# Designing a minibinder for a bacterial CBS domain-containing protein

Our target is a bacterial CBS domain-containing protein: MICPTCGHDNIPGVDECASCLASLSQEGFPTPTTGAHHIIMTDPISALDPPPPVCVSPETSLAGAISELRRHNVGALLVTDADGKLAGIFTERDVLYKVAGQAQDMAAIPVSQVMTPNPTALRADVPIAHALHLMALHGFRHIPIVDEDGRPQGITSFRGMVQFIGTNIVPAAAQ

Our starting minibinder is: SEFRRASESASLRSILGQMLKLSLDFIEEYEEPKKELKKKGKKDKEFIREGDKLSREIEEDIEVIRKILN

Predicted starting complex, target first:
Amino acid sequence: MICPTCGHDNIPGVDECASCLASLSQEGFPTPTTGAHHIIMTDPISALDPPPPVCVSPETSLAGAISELRRHNVGALLVTDADGKLAGIFTERDVLYKVAGQAQDMAAIPVSQVMTPNPTALRADVPIAHALHLMALHGFRHIPIVDEDGRPQGITSFRGMVQFIGTNIVPAAAQ
Amino acid sequence: SEFRRASESASLRSILGQMLKLSLDFIEEYEEPKKELKKKGKKDKEFIREGDKLSREIEEDIEVIRKILN
């Protein structure tokens, strides 16, 4: 039996997952989190109210890009081409993996040399669950949101999803 | 009164479990560059501080997820 919480394959008939100790009972009373499941599975990404993206040009220096991450207190920037279309993403992960500890002139290197080009992006009308699926499948913390012309409209993040769920859980008994 | 289906609750626990697993993977992801930086003898406080900030943010996310699972 596959644990719905962690995916561990358990012996049929057990009442706790051997890996994460979650209950494997299929029967129960309604819980206060039922509404959150429905929202995650059916509501569009736009319901998360994702913030406007911070965008930079491909020629922006690494020093400038890192300064923008800090100034805006964001985990990712979008890189846009001359037509304003999404060309890349530059993240806090890129700073730690590709910049930290390098003997390089961060003022002289363009962000386009370090960024992830042509990142996976989503439209604002796809379900929240789809974004979570891509994060799980590919290890993304951020997914750009683009319009039909490929222009950035926002950025959705794992942290934003966690915050949304934590804020919007309402016990059924309280309502 | 009518009761909601238990399967909806189990499905939410599965989603939250995936989110918890992702958070734990993200913590390991950010710890690895810090270990490599220290091994090379580079003591760049700015980058180590950045990695610590990211780890704290992920730990906050884990705390939110665990509260909902309880």

Every structure and binding effect here comes from computation, with nothing measured in the lab.

## Helix 1 and its nonpolar neighbors

We begin with S11F in the binder, and predicted binding is stronger. Serine touches only target H37, while phenylalanine, in a shifted pose, also reaches A36, I40 and M41. The ring probably buries more nonpolar surface. This variant becomes the parent, the design we build on and compare against.

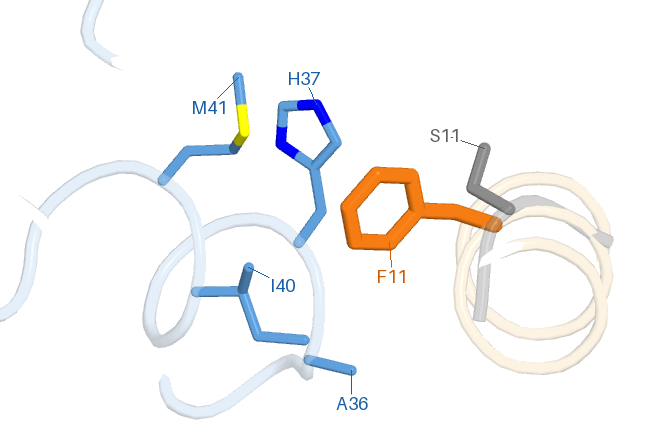
S11F beside target A36, H37, I40 and M41, with the old binder overlaid on the new pose, the old side chain gray, the new one orange and target residues blue. Each close-up shows one of several predicted models, with close polar atoms joined by dashes; the text follows the consensus of the predictions, so the two can differ.

With L22F, predicted affinity is lower. Leucine rests against target M135, A136 and F158; phenylalanine meets H138 and G139 instead, and the pose moves. The ring may fit poorly in leucine's space.

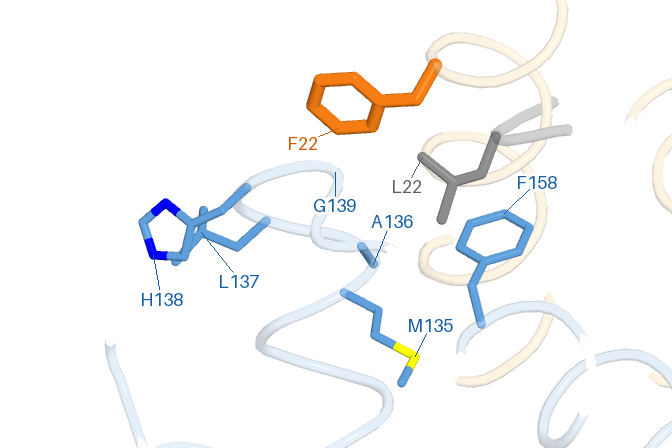
L22F among target M135, A136, H138, G139 and F158.

## Helix 2, the loop and the face of helix 1

E57T is predicted to weaken binding. Threonine removes a negative charge close to target E92 and keeps the packing and backbone hydrogen bond with target R159. That sounds helpful, so these contacts don't explain the loss.

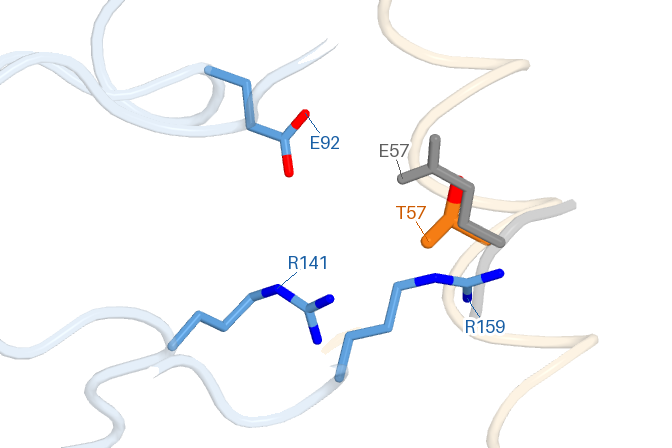
E57T near target E92, R141 and R159.

In the loop, D44N leaves predicted binding about the same. Both side chains hydrogen-bond to the backbone of target G101, suggesting that the charge matters little. We keep D44.

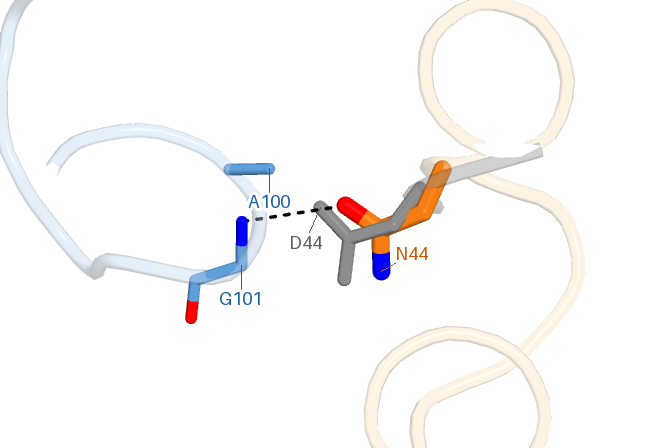
D44N beside target A100 and G101.

For L22I/D61E, predicted binding is weaker. Isoleucine keeps target A136 and F158 but loses M135. The longer acid at 61 retains the salt bridge to target R159, adds one to R141, and trades V162 for F158. The extra bridge isn't enough, though either change could be responsible.

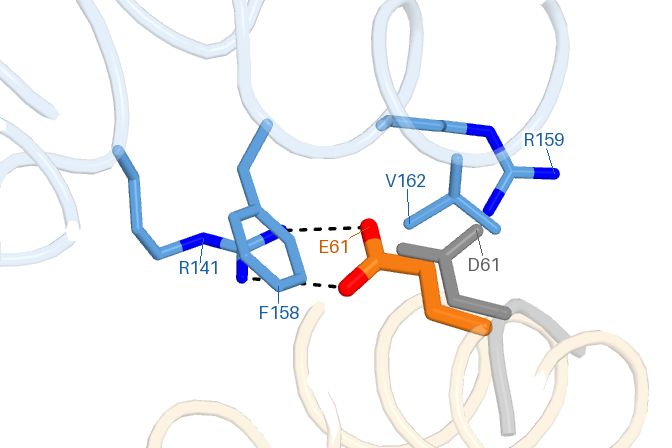
D61E with target R141, F158, R159 and V162.

L12M/E57D makes predicted affinity much lower. Methionine touches target A36 and I169, as leucine does, and aspartate even gains a salt bridge to target R159. Contacts vanish elsewhere, including binder E29's packing against target R93, but the size of the drop remains unexplained.

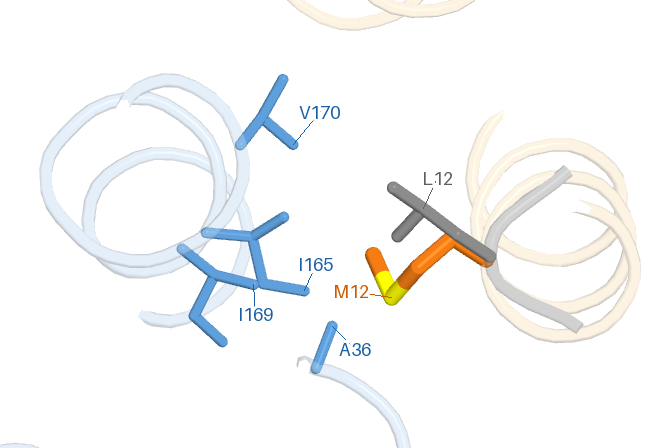
L12M near target A36, I165, I169 and V170.

Try E57N alone, and predicted binding is weaker. The neutral amide removes the like-charge pairing with target E92 and still hydrogen-bonds to R159. Perhaps glutamate's attraction to that arginine outweighs the nearby repulsion.

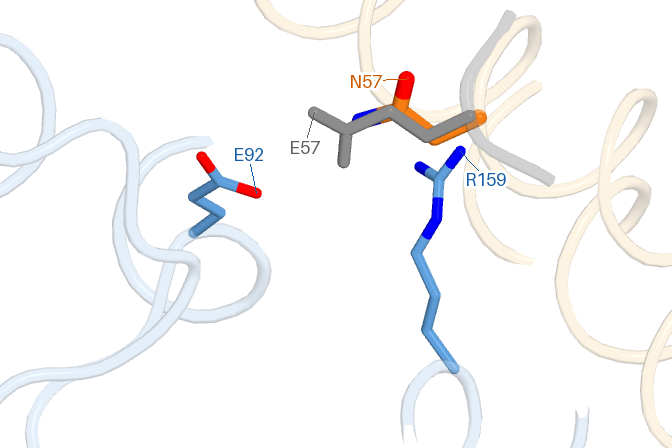
E57N with target E92 and R159.

E57Y, a ring at the same position, lowers predicted affinity. The contacts with target R159 survive, but the pose shifts and binder M19 loses target M161. Bulk seems no substitute for glutamate.

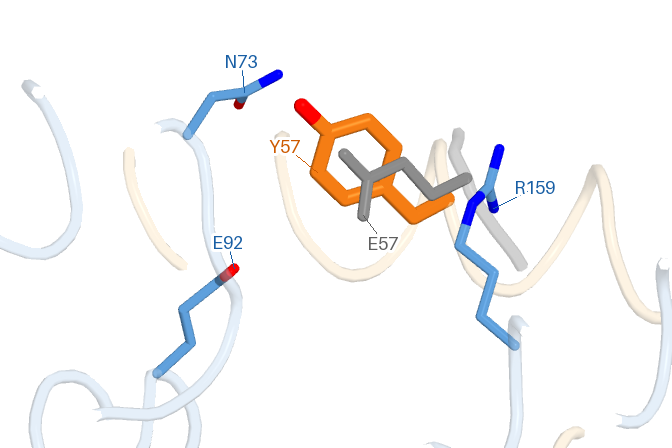
E57Y near target N73, E92 and R159.

## The helices near the connecting loop

Now take F26W, which is predicted to strengthen binding. On helix 1, phenylalanine lies against target G139, R141 and F158. Tryptophan keeps these and adds F140, so its broader ring plausibly covers the patch better. Binder K53 also gains a salt bridge to target E92. We carry W26 forward.

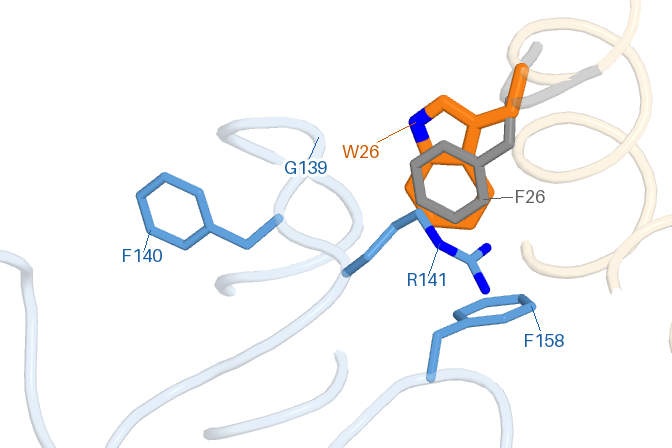
F26W against target G139, F140, R141 and F158.

With K43N/E46L, predicted affinity is higher. Loop position 43 has no lasting target contact before or after. On helix 2, position 46 exchanges a salt bridge with target R70 for nonpolar contacts with I66, V95 and A100 as the pose shifts. Burying leucine is a likely explanation, though no variant isolates it. Both changes join the parent.

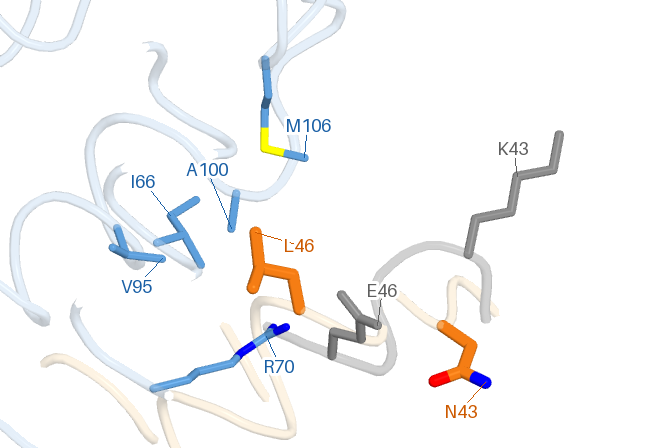
K43N/E46L with target I66, R70, V95, A100 and M106.

## Along both helices

F11I/S23V gives much weaker predicted binding. In this parent, F11 touches target M41; isoleucine meets H37 instead. Valine settles against target F158, which serine only grazes. The pose shifts, and binder W26 loses target G139. Losing the ring or crowding position 23 could each be at fault.

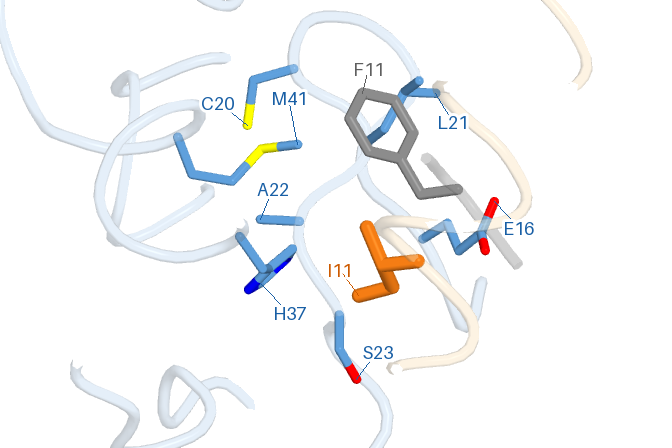
F11I with target residues including L21, A22, H37 and M41.

Reversing an earlier change with W26F lowers predicted affinity. The pose shifts, and the smaller ring leaves target G139, R141 and F158 for R93, L96 and Y97. This supports the idea that tryptophan holds helix 1 against the target's R141 patch.

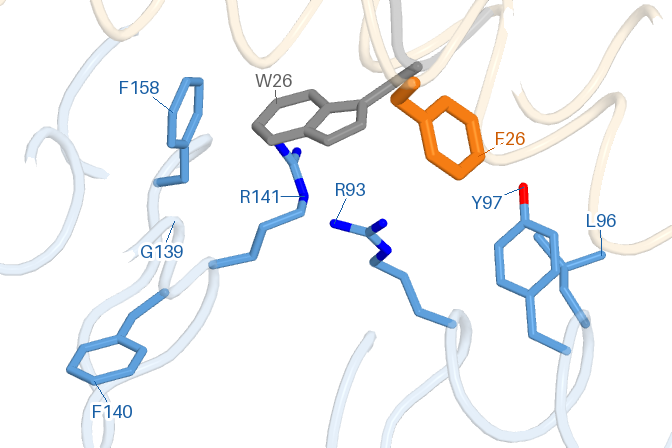
W26F with target R93, L96, Y97, G139, R141 and F158.

E57D/I68K is predicted to weaken binding. Aspartate keeps glutamate's neighbors, including the like-charged target E92. At the end of helix 2, lysine gives up isoleucine's contact with target I165 and hydrogen-bonds to the backbone of G166 and I169. Those bonds may not repay the lost packing, but the shorter acid and shifted pose could also matter.

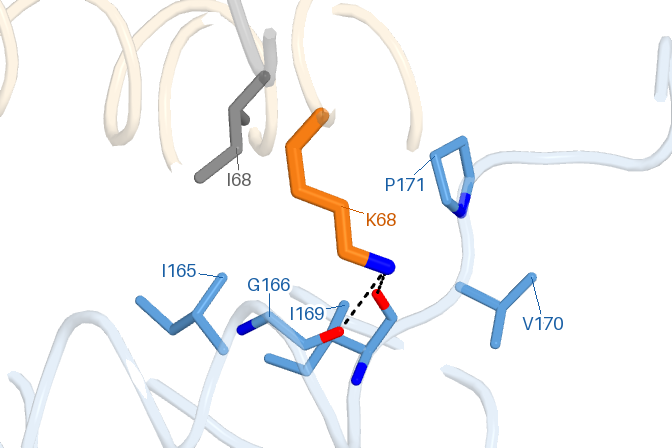
I68K beside target I165, G166, I169 and P171.

For R4H/W26F, predicted affinity is lower. Arginine hydrogen-bonds to target S25 and the backbone of E27, whereas histidine finds no stable partner. The ring at 26 again leaves the target's R141 patch for L96 and Y97. Since W26F is unfavorable alone, we can't tell what R4H contributes.

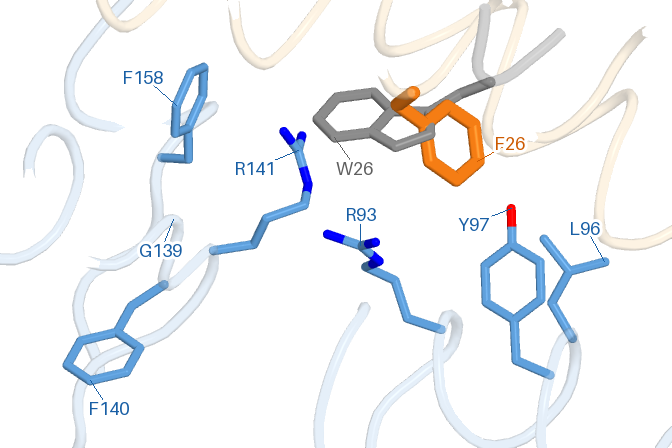
W26F near target L96, Y97, G139, R141 and F158.

On helix 2, F47R weakens predicted binding. Phenylalanine sits against target L96 and A100. Arginine keeps A100 and hydrogen-bonds to its backbone, but loses L96 as the pose moves. This nonpolar spot probably suits a ring better than a charge.

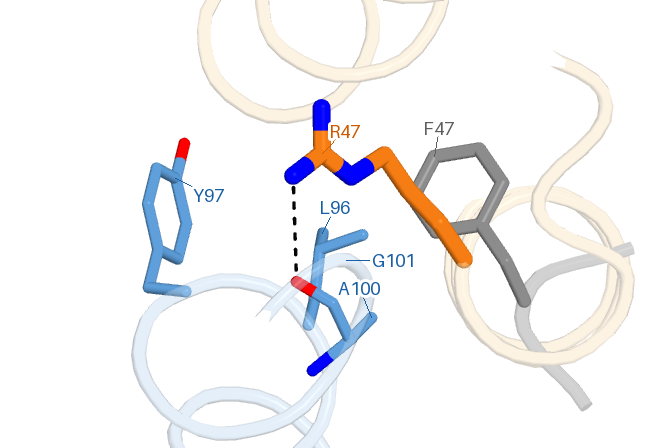
F47R beside target L96, Y97, A100 and G101.

With R5N/V64W, predicted binding is much weaker. Neither residue at position 5 holds a target contact, while tryptophan keeps valine's contact with target V162 and adds Q163. The ring may be too bulky here, but the contacts don't establish that, and R5N could contribute.

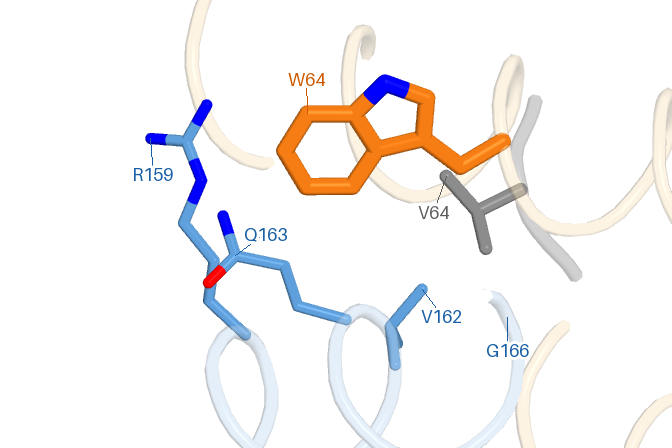
V64W near target R159, V162, Q163 and G166.

On helix 1, S9R/I15N raises predicted affinity. Arginine reaches target H37, where serine has no regular contact. Asparagine keeps isoleucine's contact with target L132, adds A136 and hydrogen-bonds to H133. Binder R4 and E8 also gain hydrogen bonds to target H38. Polar partners may suit these histidines, though we can't divide the credit. We keep both changes.

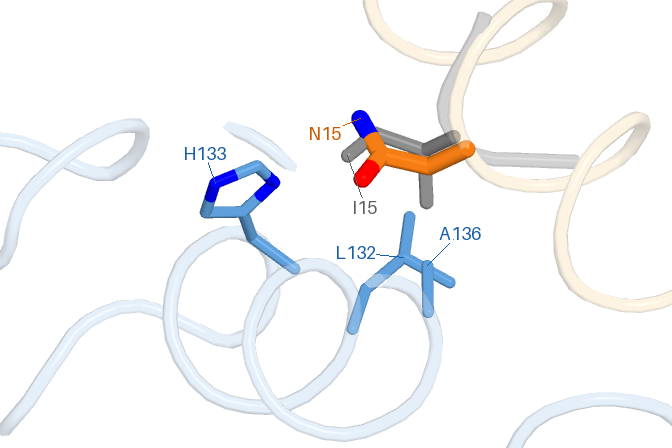
I15N with target L132, H133 and A136.

## The whole interface

Our best design combines S9R/S11F/I15N/F26W/K43N/E46L. Its interface is confidently modelled, and its predicted binding is much stronger than the starting design's.

Its sequence is: SEFRRASERAFLRSNLGQMLKLSLDWIEEYEEPKKELKKKGKNDKLFIREGDKLSREIEEDIEVIRKILN

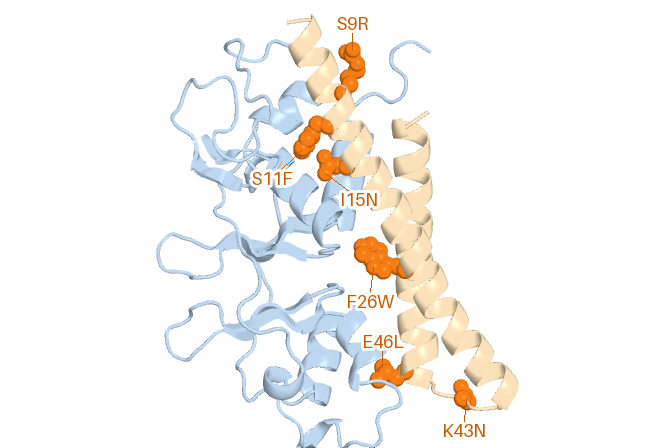
The final complex, with the target pale blue, the binder pale orange and side chains that differ from the start as orange spheres.

So what does this target want? On helix 1, the predictions favor phenylalanine at 11, near target M41, and tryptophan at 26, against target G139, R141 and F158. Between them, they prefer leucine to phenylalanine at 22. Binder R9 and N15 are favored as a pair, facing target H37 and H133.

On helix 2, the predictions favor nonpolar side chains against target V95, L96 and A100: binder F47, along with L46, tested only together with N43. Near target R159, they favor glutamate at 57 despite the neighboring target E92, while binder E60 and D61 supply salt bridges.

They argue against neutral replacements at 57, arginine at 47 and a smaller ring at 26. Less certainly, because these come from paired changes, they also discourage isoleucine at 11, aspartate at 57, tryptophan at 64 and lysine at 68.